The target was a DUF3293 domain-containing protein from Candidatus Viadribacter manganicus, and the sequence used may represent just one domain of it.

Target sequence: MLQHVQPHHLTAGKIAVTTPDLVRAYLKTQYRLSPPHELTLRIGETNGALASLLQNQNVLSAAYVTAWNPLSQVSDIETNKAANERLCATISELGLMALPGNGVDPDGAWPGEESFLILGASLDQAEALARRYHQNAFVWVDRTAIPVLALVDETSVRLVTTPERTSV

Its site brought together a helix, strands and neighboring loops. Against that surface sat a helical minibinder of 69 residues.

Starting binder sequence: MSEFEQMKDIARRIFEIFAPKGYDPDDVKDIVLDYIEDNAENNKDITEEDKKELIEFTKELAERMRESQ

Folding the sequences together gives this model.
């Protein structure tokens, strides 16, 4: 949606700021998995197929991450594909399984981003991967199988949901 | 947590993130309303009454943000 509005705004060394329009795009995105796992994650929506996938894979969490378009700025296809190859290799080095997918805009306002659902990733691992590939956001999934938007800023990750209680 | 409560939490959290940054409350409101419309339309767990409540809750959050500027 709005990634293409200001592709030239980014300069070397700057960190993109997460804006309301970026959040609009993230909330609208369909986080699809490629065949044979034909399911779609949507922020805040319960998902029985996702819950079954986590159970079948014996994992309690997952993260949906891309290396495409760092800092929410459009990059050429070759650069994006190379970055995702490196991300995939890093996921394998962590001993985790990555299922391929594609984040898509349902209205076709932008061409989509090849992505991975990383089974069994911890929140810390997902944050580290997102920061390494300069991503402003990723999708976090815990045992509830309700996808949560995670916003990455300079110093923290902010989950777009009520913060989890620490001692209840 | 029900999907109704999840959507309220998302709305509340979005306003928490953007209220201190000086954005127009109507712009933040419109983002949350778009999300509610998109996700409630295909969601059997969200009744029309729930949707109306989510919309009014979002308008209230926008008014609180406006008053806090």
């Amino acid at each position: 949606m709005l990634q293409h509005v200001q592709p030239h705004h980014l300069t070397a060394g700057k960190i993109a700021v997460t804006t309301p329009d970026l959040v609009r795009a993230y909330l609208k995105t369909q986080y699809r998995l490629s065949p044979p796992h034909e399911l779609t994650l949507r922020i805040g929506e319960t998902n029985g197929a996702l819950a079954s996938l986590l159970q079948n894979q014996n994992v309690l969490s997952a993260a949906y991450v891309t290396a495409w378009n760092p800092l929410s700025q459009v990059s050429d296809i070759e650069t994006n594909k190379a970055a995702n190859e490196r991300l995939c290799a890093t996921i394998s080095e962590l001993g985790l399984m990555a299922l391929p997918g594609n984040g898509v805009d349902p209205d076709g306002a932008w061409p989509g981003e090849e992505s991975f659902l990383i089974l069994g990733a911890s929140l810390d691992q997902a944050e580290a991967l997102a920061r390494r590939y300069h991503q402003n956001a990723f999708v976090w999934v815990d045992r509830t199988a309700i996808p949560v938007l995670a916003l990455v800023d300079e110093t923290s990750v902010r989950l777009v949901t009520t913060p989890e209680r620490t001692s209840v | 947590m029900s999907e109704f409560e999840q959507m309220k939490d998302i709305a509340r959290r979005i306003f928490e993130i953007f209220a201190p940054k000086g954005y127009d409350p109507d712009d933040v409101k419109d983002i949350v309303l778009d999300y509610i419309e998109d996700n409630a339309e295909n969601n059997k767990d969200i009744t029309e009454e729930d949707k109306k409540e989510l919309i009014e809750f979002t308008k209230e959050l926008a008014e609180r943000m406006r008053e806090s500027q």

On the target, the helix supplied Pro20, Val23, Arg24 and Leu27, the strands supplied Leu151 and Arg158, and the loops included the stretches from Arg42 to Thr46 and from Val160 to Thr162. Nothing here rests on a binding measurement; every structure and outcome was computed. A script chose substitutions in the binder, and each mutant was compared with the working design, meaning the best one up to that point. Substitutions carried forward only when their mutant took over that role.

We began with glutamate in place of Ile14, a residue in the binder's first helix that packed against the target's Val160. Predicted binding was far weaker, and the mutant had no reliable placement on the target. The likely problem was that a carboxylate must give up water to enter a nonpolar contact, and valine offers nothing in return.

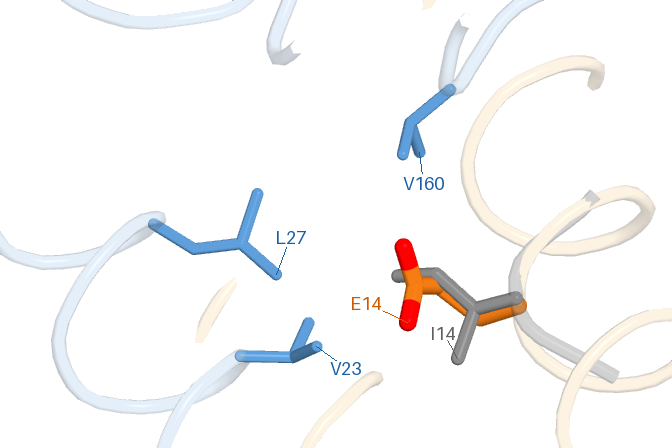
Glutamate in place of Ile14, overlaid on the working design's pose, with the old side chain gray, the new one orange and the target's Val23, Leu27 and Val160 blue. Here and below, any dashes link polar atoms that lie close in one sampled model; some don't hold up in repeat predictions, and the text doesn't count them.

One turn earlier, a mutant had glycine in place of Ile10, which also rested on the target's Val160. This was predicted to destabilize the complex severely, leaving no trustworthy arrangement of the two proteins. Glycine removes the side chain and loosens helices, so both the packing and the helix presenting it may have suffered.

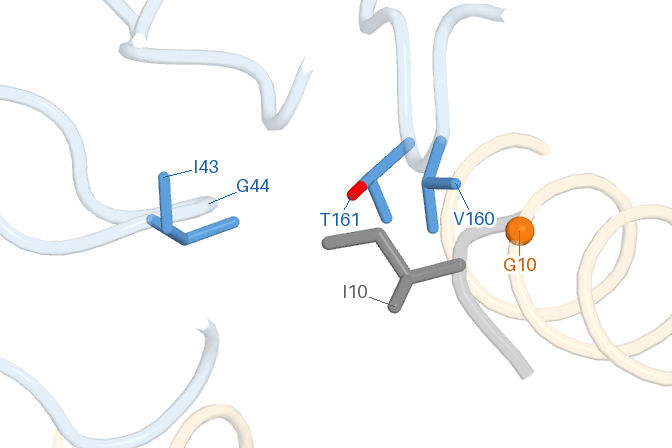
Glycine in place of Ile10, near the target's Ile43, Gly44, Val160 and Thr161.

The next mutant combined tyrosine in place of Gln6, phenylalanine in place of Ile10, leucine in place of Phe18 and aspartate in place of Asn43. On the target, Gln6 had touched Gly44 and Ile146, Ile10 had touched Val160, and Phe18 had covered Thr19, Pro20 and Val23; Asn43, in a binder loop, had no lasting partner. Together they made predicted binding much weaker. Both new rings reached the target's Thr161, and Phe10 also reached Leu27, but Leu18 only grazed the surface. Losing the broad contact at binder position 18 may have outweighed those gains, though no single substitution could be blamed.

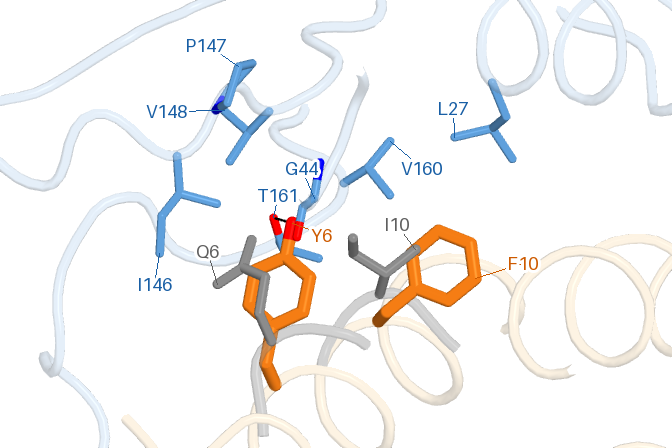
Tyrosine in place of Gln6 and phenylalanine in place of Ile10, with the target's Leu27, Gly44, Ile146, Val160 and Thr161.

Then came tyrosine in place of Phe18, glutamine in place of Lys21, phenylalanine in place of Tyr23 and glutamate in place of Asp27. Phe18 and Tyr23 had shared the target's Pro20, while Lys21 and Asp27 had brushed its Thr18 and Arg24, respectively. The combination was predicted to destabilize the complex. Both rings still met Pro20, and Tyr18 added a hydrogen bond to the backbone of the target's Thr18. However, the binder's Glu27 lay near the target's Asp21, and repulsion between these acids was one possible cost.

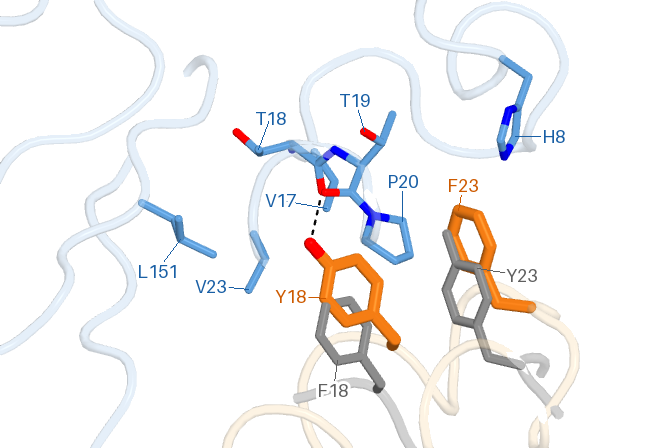
Tyrosine in place of Phe18 and phenylalanine in place of Tyr23, around the target's Val17, Thr18, Thr19, Pro20 and Val23.

Another mutant carried lysine in place of Glu3, valine in place of Arg13, serine in place of Asp34 and glutamine in place of Asn43. Glu3 had hydrogen-bonded to the target's Thr46, Arg13 to its Leu159 backbone, and Asp34 had formed a salt bridge with its Arg24; Asn43 had no regular contact. Predicted binding came out weaker. Lys3 bonded to the target's Gly44 backbone instead, Val13 packed on Val160 and Pro163, and Ser34 kept a hydrogen bond to Arg24. Valine cannot reproduce arginine's side-chain hydrogen bonding and suits helices poorly, which may have contributed.

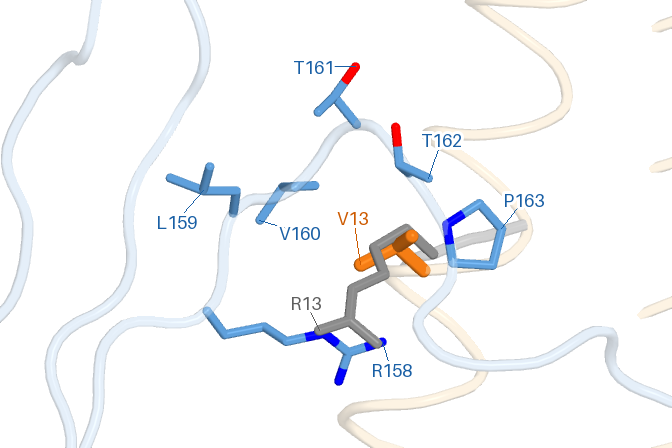
Valine in place of Arg13, beside the target's stretch from Arg158 to Pro163.

A single substitution followed, glutamine in place of Asp34, the second-helix partner of the target's Arg24. Predicted binding was essentially unchanged, and the working design stayed. Gln34 hardly reached the arginine, so the salt bridge apparently contributed little overall, as often happens when water competes for both charges.

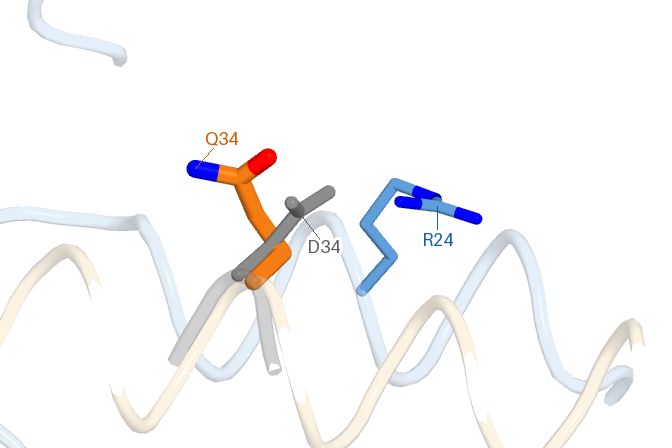
Glutamine in place of Asp34, next to the target's Arg24.

On the same helix, we saw tyrosine in place of Ile31, which lay against the target's Pro20 and Arg24. The predicted destabilization was large, and no convincing complex emerged. A long, rigid ring was probably too bulky for the space between the binder and the target helix.

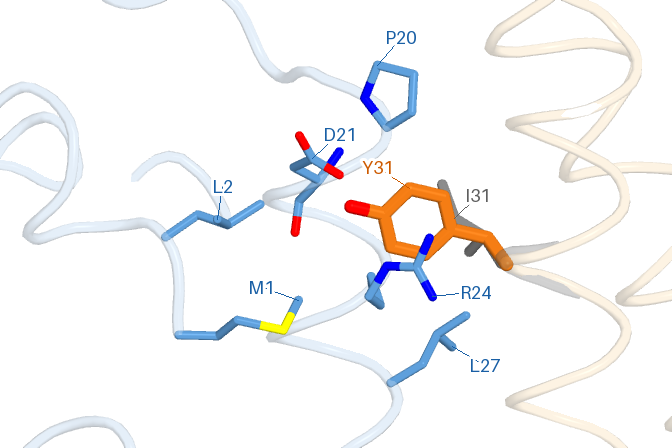
Tyrosine in place of Ile31, overlaid on the working design's pose near the target's Pro20, Asp21, Arg24 and Leu27.

The same contact with the target's Pro20 and Arg24 was probed by leucine in place of Ile31. This left predicted binding about where it had been, and isoleucine was retained. Leu31 packed against the same partners, suggesting that size and nonpolar character mattered more here than where the side chain branched.

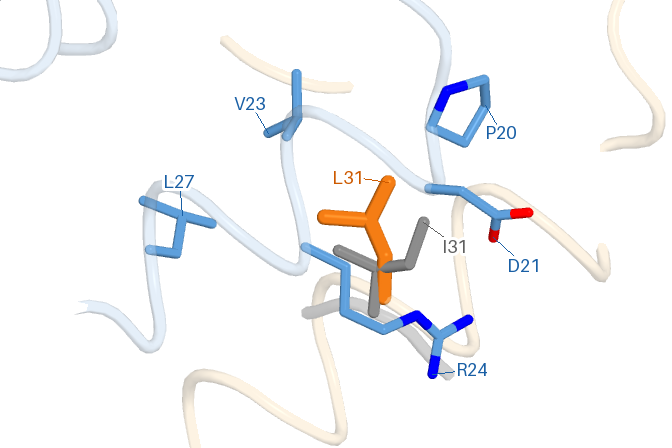
Leucine in place of Ile31, facing the target's Pro20, Val23, Arg24 and Leu27.

Back on the first helix, a mutant had leucine in place of Asp9, which hydrogen-bonded to the target's Thr162. Weaker binding was predicted. Leu9 leaned on the neighboring Thr161 without replacing that bond. This threonine-lined edge of the target may be better suited to a small polar side chain than to a greasy one.

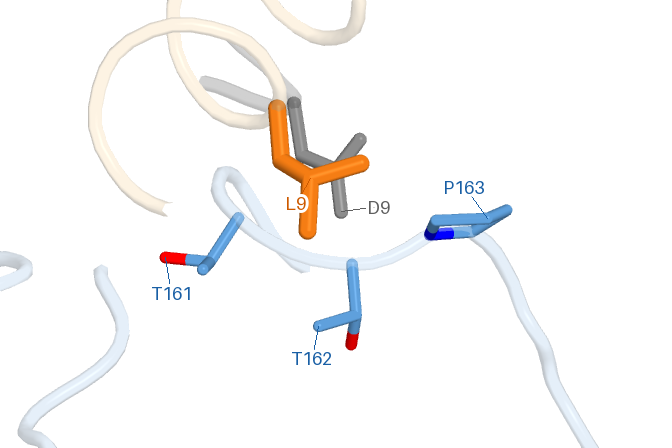
Leucine in place of Asp9, alongside the target's Thr161, Thr162 and Pro163.

Next was lysine in place of Phe18, whose ring lay across the target's Thr19, Pro20 and Val23. Predicted binding weakened sharply, and the binder could not be positioned with any certainty. A flexible, charged chain was presumably a poor stand-in for a flat ring on this largely nonpolar patch.

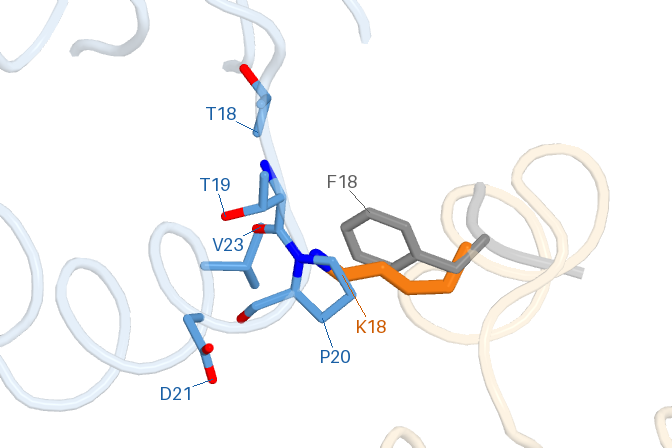
Lysine in place of Phe18, overlaid on the working design's pose by the target's Thr19, Pro20 and Val23.

Near the binder's amino terminus came glutamine in place of Glu3, which packed against the target's Thr46 and hydrogen-bonded to it, backbone included. This substitution was predicted to stabilize the complex, and the mutant became the working design. Gln3 bonded to the backbone of both Gly44 and Thr46 on the target and packed against Glu45. An amide can donate hydrogen bonds as well as accept them, and it puts no negative charge beside Glu45; either feature could explain the gain.

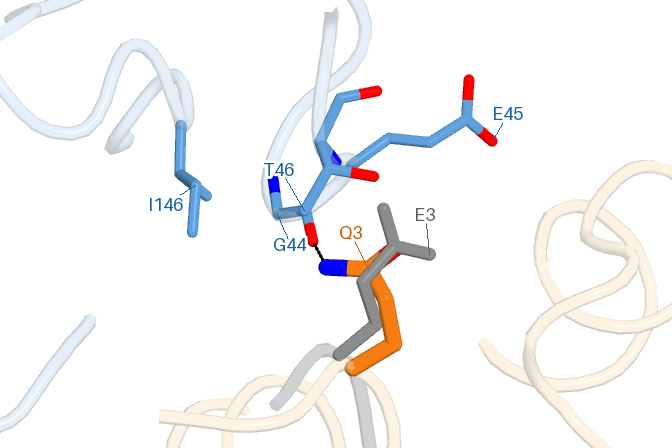
Glutamine in place of Glu3, with the target's Gly44, Glu45, Thr46 and Ile146.

Onto that background went serine in place of Gln6, leucine in place of Arg13, valine in place of Ile14 and isoleucine in place of Tyr35. Gln6 had touched the target's Gly44 and Ile146, Arg13 its Leu159 backbone and Val160, and Ile14 its Val160. Tyr35 had packed on the target's Leu27 and Ile43 and hydrogen-bonded to the latter's backbone. Predicted binding was much weaker. Ser6 bonded to Gly44 but lost Ile146, Val14 fell short of Val160, and neither Leu13 nor Ile35 kept the old backbone bond. Smaller side chains and lost hydrogen bonds probably added up, in proportions this mutant could not reveal.

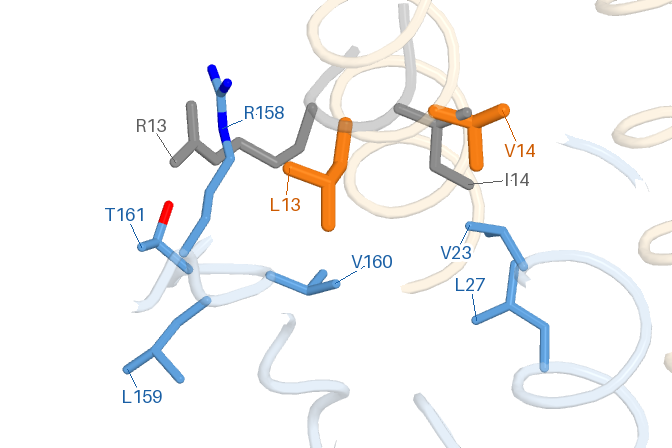
Leucine in place of Arg13 and valine in place of Ile14, near the target's Val23, Leu27, Arg158, Leu159 and Val160.

The following mutant brought isoleucine in place of Gln6, arginine in place of Lys8, asparagine in place of Asp9 and glutamine in place of Asn39. Gln6 had packed on the target's Gly44 and Ile146, and Lys8 had no steady partner. In this background, Asp9 had hydrogen-bonded to the target's Thr161 and Thr162, while Asn39 only skimmed its Arg42, Ile43 and Glu45. Predicted binding was stronger, and all four substitutions passed into the working design.

Ile6 kept the glutamine's partners with a fully nonpolar side chain, Gln39 hydrogen-bonded to the target's Glu45, and the binder's Asp38 gained a salt bridge with the target's Arg42. Arg8 stayed clear of the target, and Asn9 scarcely met the threonines, so the aspartate's bonds were dispensable in this setting. Better packing and longer reach were plausible reasons, but none was tested alone.

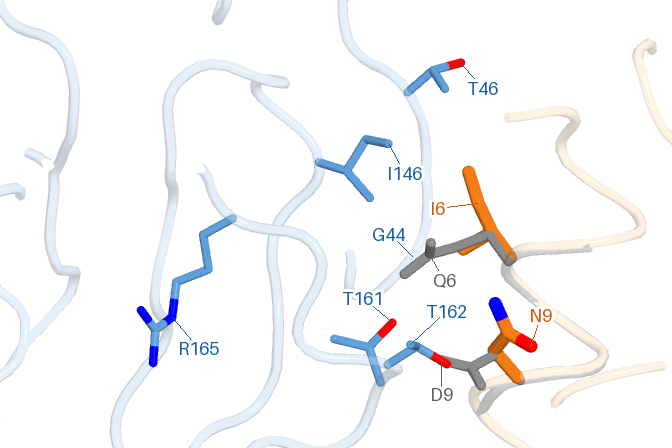
Isoleucine in place of Gln6 and asparagine in place of Asp9, with the target's Gly44, Ile146, Thr161 and Thr162.

We then had lysine in place of Ile10, phenylalanine in place of Ile17, tyrosine in place of Lys21 and serine in place of Asp30. Ile10 was now only lightly touching the target's Ile43, Gly44 and Val160, and Ile17 packed on its Leu151 and Arg158. Lys21 had no persistent contact, and Asp30 grazed the target's Arg24. This set was predicted to destabilize the complex greatly, and no dependable binding position was found. A charge near Val160 or crowding near Leu151 could have been responsible.

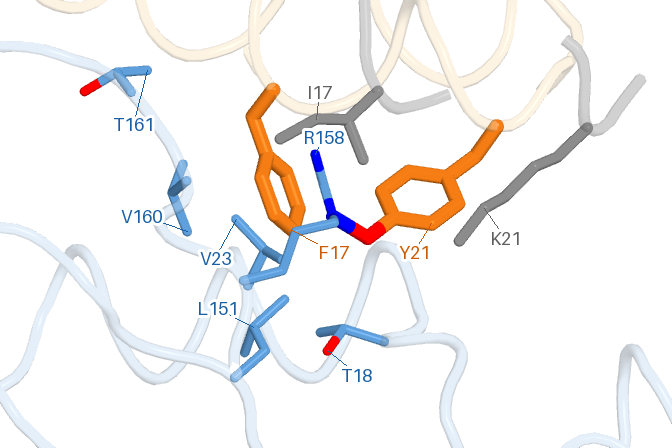
Phenylalanine in place of Ile17 and tyrosine in place of Lys21, near the target's Thr18, Val23, Leu151 and Arg158.

A charge reversal came next, glutamate in place of Lys21, which had no steady hold on the target. It made no appreciable difference to predicted binding and was not kept. Glu21 found no partner either, and although the binder's Ile17 slipped off the target's Arg158, position 21 seemed too peripheral for its charge to matter.

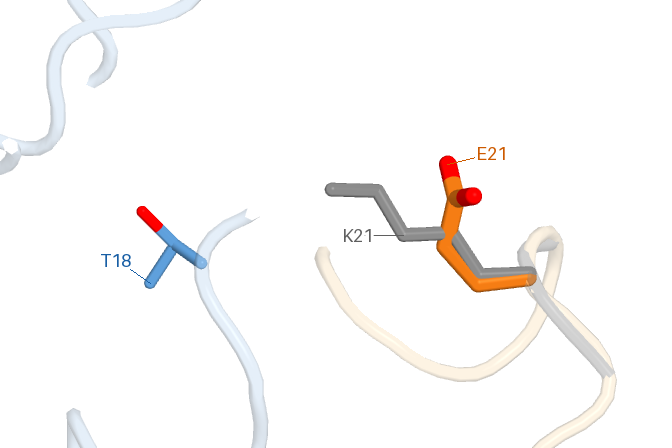
Glutamate in place of Lys21, near the target's Thr18.

Another combination used tyrosine in place of Ile6, leucine in place of Tyr23, serine in place of Asp34 and serine in place of Asp38. Ile6 had packed on the target's Gly44 and Ile146, and Tyr23 on its Pro20, while the aspartates had paired with its Arg24 and Arg42, respectively. Binding was predicted to be far weaker. The modelled binder moved to a different position, with Tyr6 against the target's Lys81, Asn84 and Glu114. Disturbing several dispersed contacts at once probably undermined the original fit, and the new contacts did not compensate.

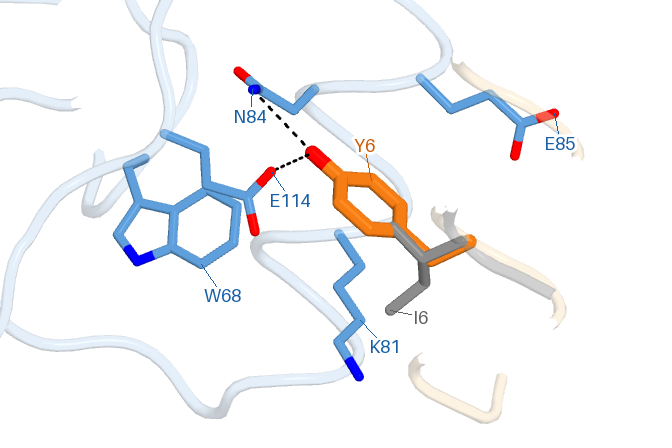
Tyrosine in place of Ile6, with the working design overlaid on the mutant's pose, near the target's Lys81, Asn84 and Glu114.

Leucine in place of Ile31 then returned in the updated background, where isoleucine still met the target's Pro20 and Arg24. Predicted binding again held level, so the working design stood. Leucine preserved those contacts, supporting the idea that either isomer filled the space.

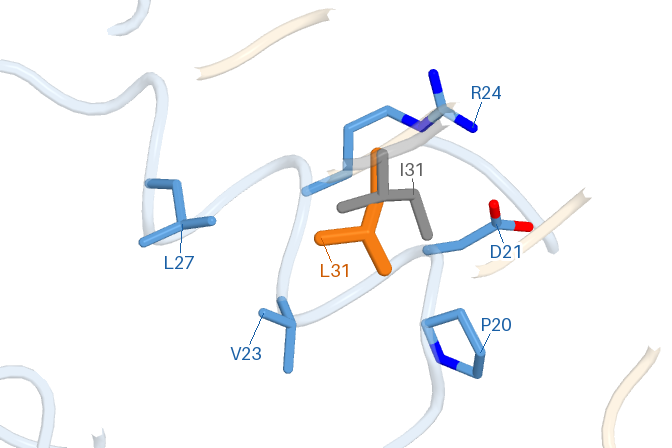
Leucine in place of Ile31, among the target's Pro20, Asp21, Val23, Arg24 and Leu27.

The same exchange was made on the first helix, with leucine in place of Ile14, against the target's Val160. The complex was predicted to be about equally stable, and the substitution was not adopted. Leu14 kept Val160 and also reached the target's Val23, while the binder's Arg13 came near the like-charged Arg158 of the target. Set beside the glutamate result, this suggested a need for nonpolar bulk with some freedom of shape.

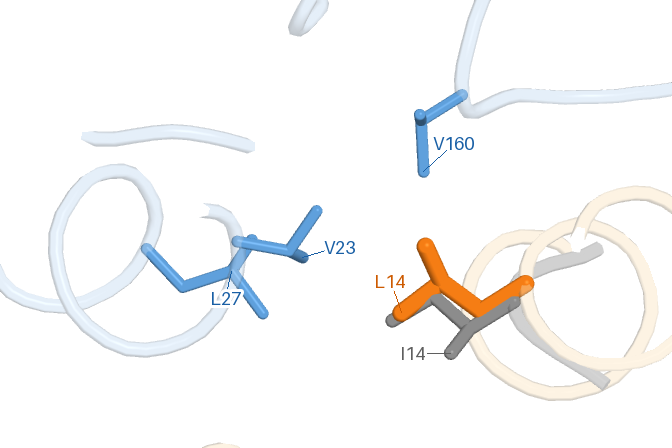
Leucine in place of Ile14, with the target's Val23, Leu27 and Val160.

A further mutant had methionine in place of Ile6, lysine in place of Arg13, lysine in place of Phe18 and glycine in place of Asp38. On the target, Ile6 had touched Gly44 and Ile146, Arg13 had engaged Leu159, Val160 and Thr161, Phe18 had covered Thr19, Pro20 and Val23, and Asp38 had paired with Arg42. Predicted binding was dramatically weaker, with no credible placement of the binder. Lysine at binder position 18 had done this alone in the starting design, making it the likeliest cause and obscuring the other effects.

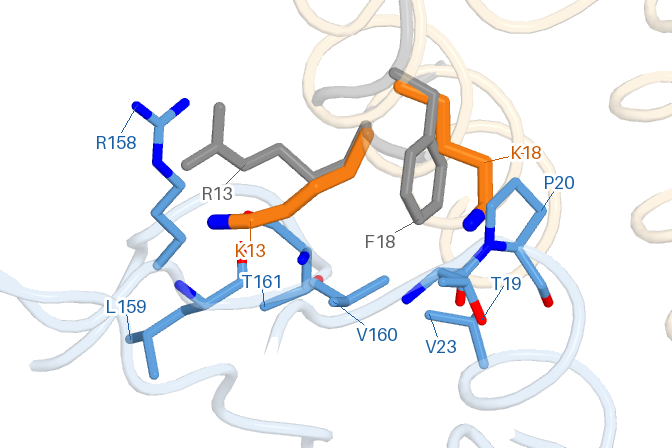
Lysine in place of Phe18 and of Arg13, overlaid on the working design's pose near the target's Pro20, Val23, Leu159 and Val160.

The best design overall therefore carried glutamine in place of Glu3, isoleucine in place of Gln6, arginine in place of Lys8, asparagine in place of Asp9 and glutamine in place of Asn39. Its predicted binding was stronger than the starting design's, and its interface was modelled with confidence.

Final binder sequence: MSQFEIMRNIARRIFEIFAPKGYDPDDVKDIVLDYIEDQAENNKDITEEDKKELIEFTKELAERMRESQ

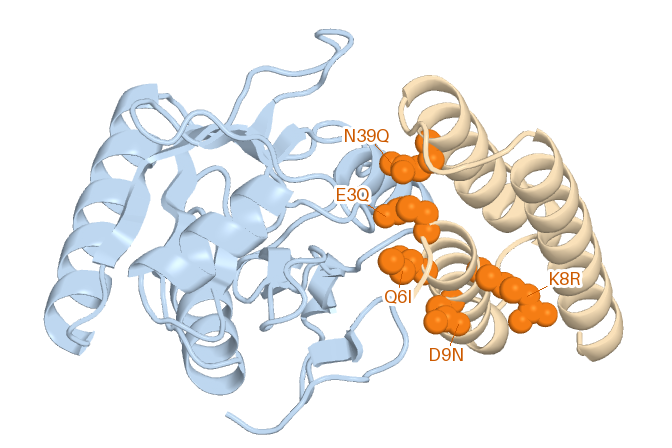
The whole final complex, with the target pale blue, the binder pale orange and the side chains that differ from the start as orange spheres.

So what did this target want? The predictions favored a nonpolar center: isoleucine at binder position 10, isoleucine or leucine at 14 against the target's Val160, phenylalanine at 18 over its Pro20 and Val23, and isoleucine or leucine at 31 against its Pro20 and Arg24. The binder's Ile6, Ile17 and Tyr23 extended that packing, though none was varied alone.

Around that center, the predictions favored hydrogen bonding to the target's loop, most clearly through glutamine at binder position 3. The binder's Arg13 and Tyr35 bonded to the target's backbone, and its Asp38 and Gln39 met the target's Arg42 and Glu45, but their individual worth remained uncertain. The charges at binder positions 21 and 34 mattered little. The things to avoid, by these predictions, were glutamate at 14, lysine at 18, glycine at 10, a ring as large as tyrosine's at 31, and leucine on the polar edge at 9.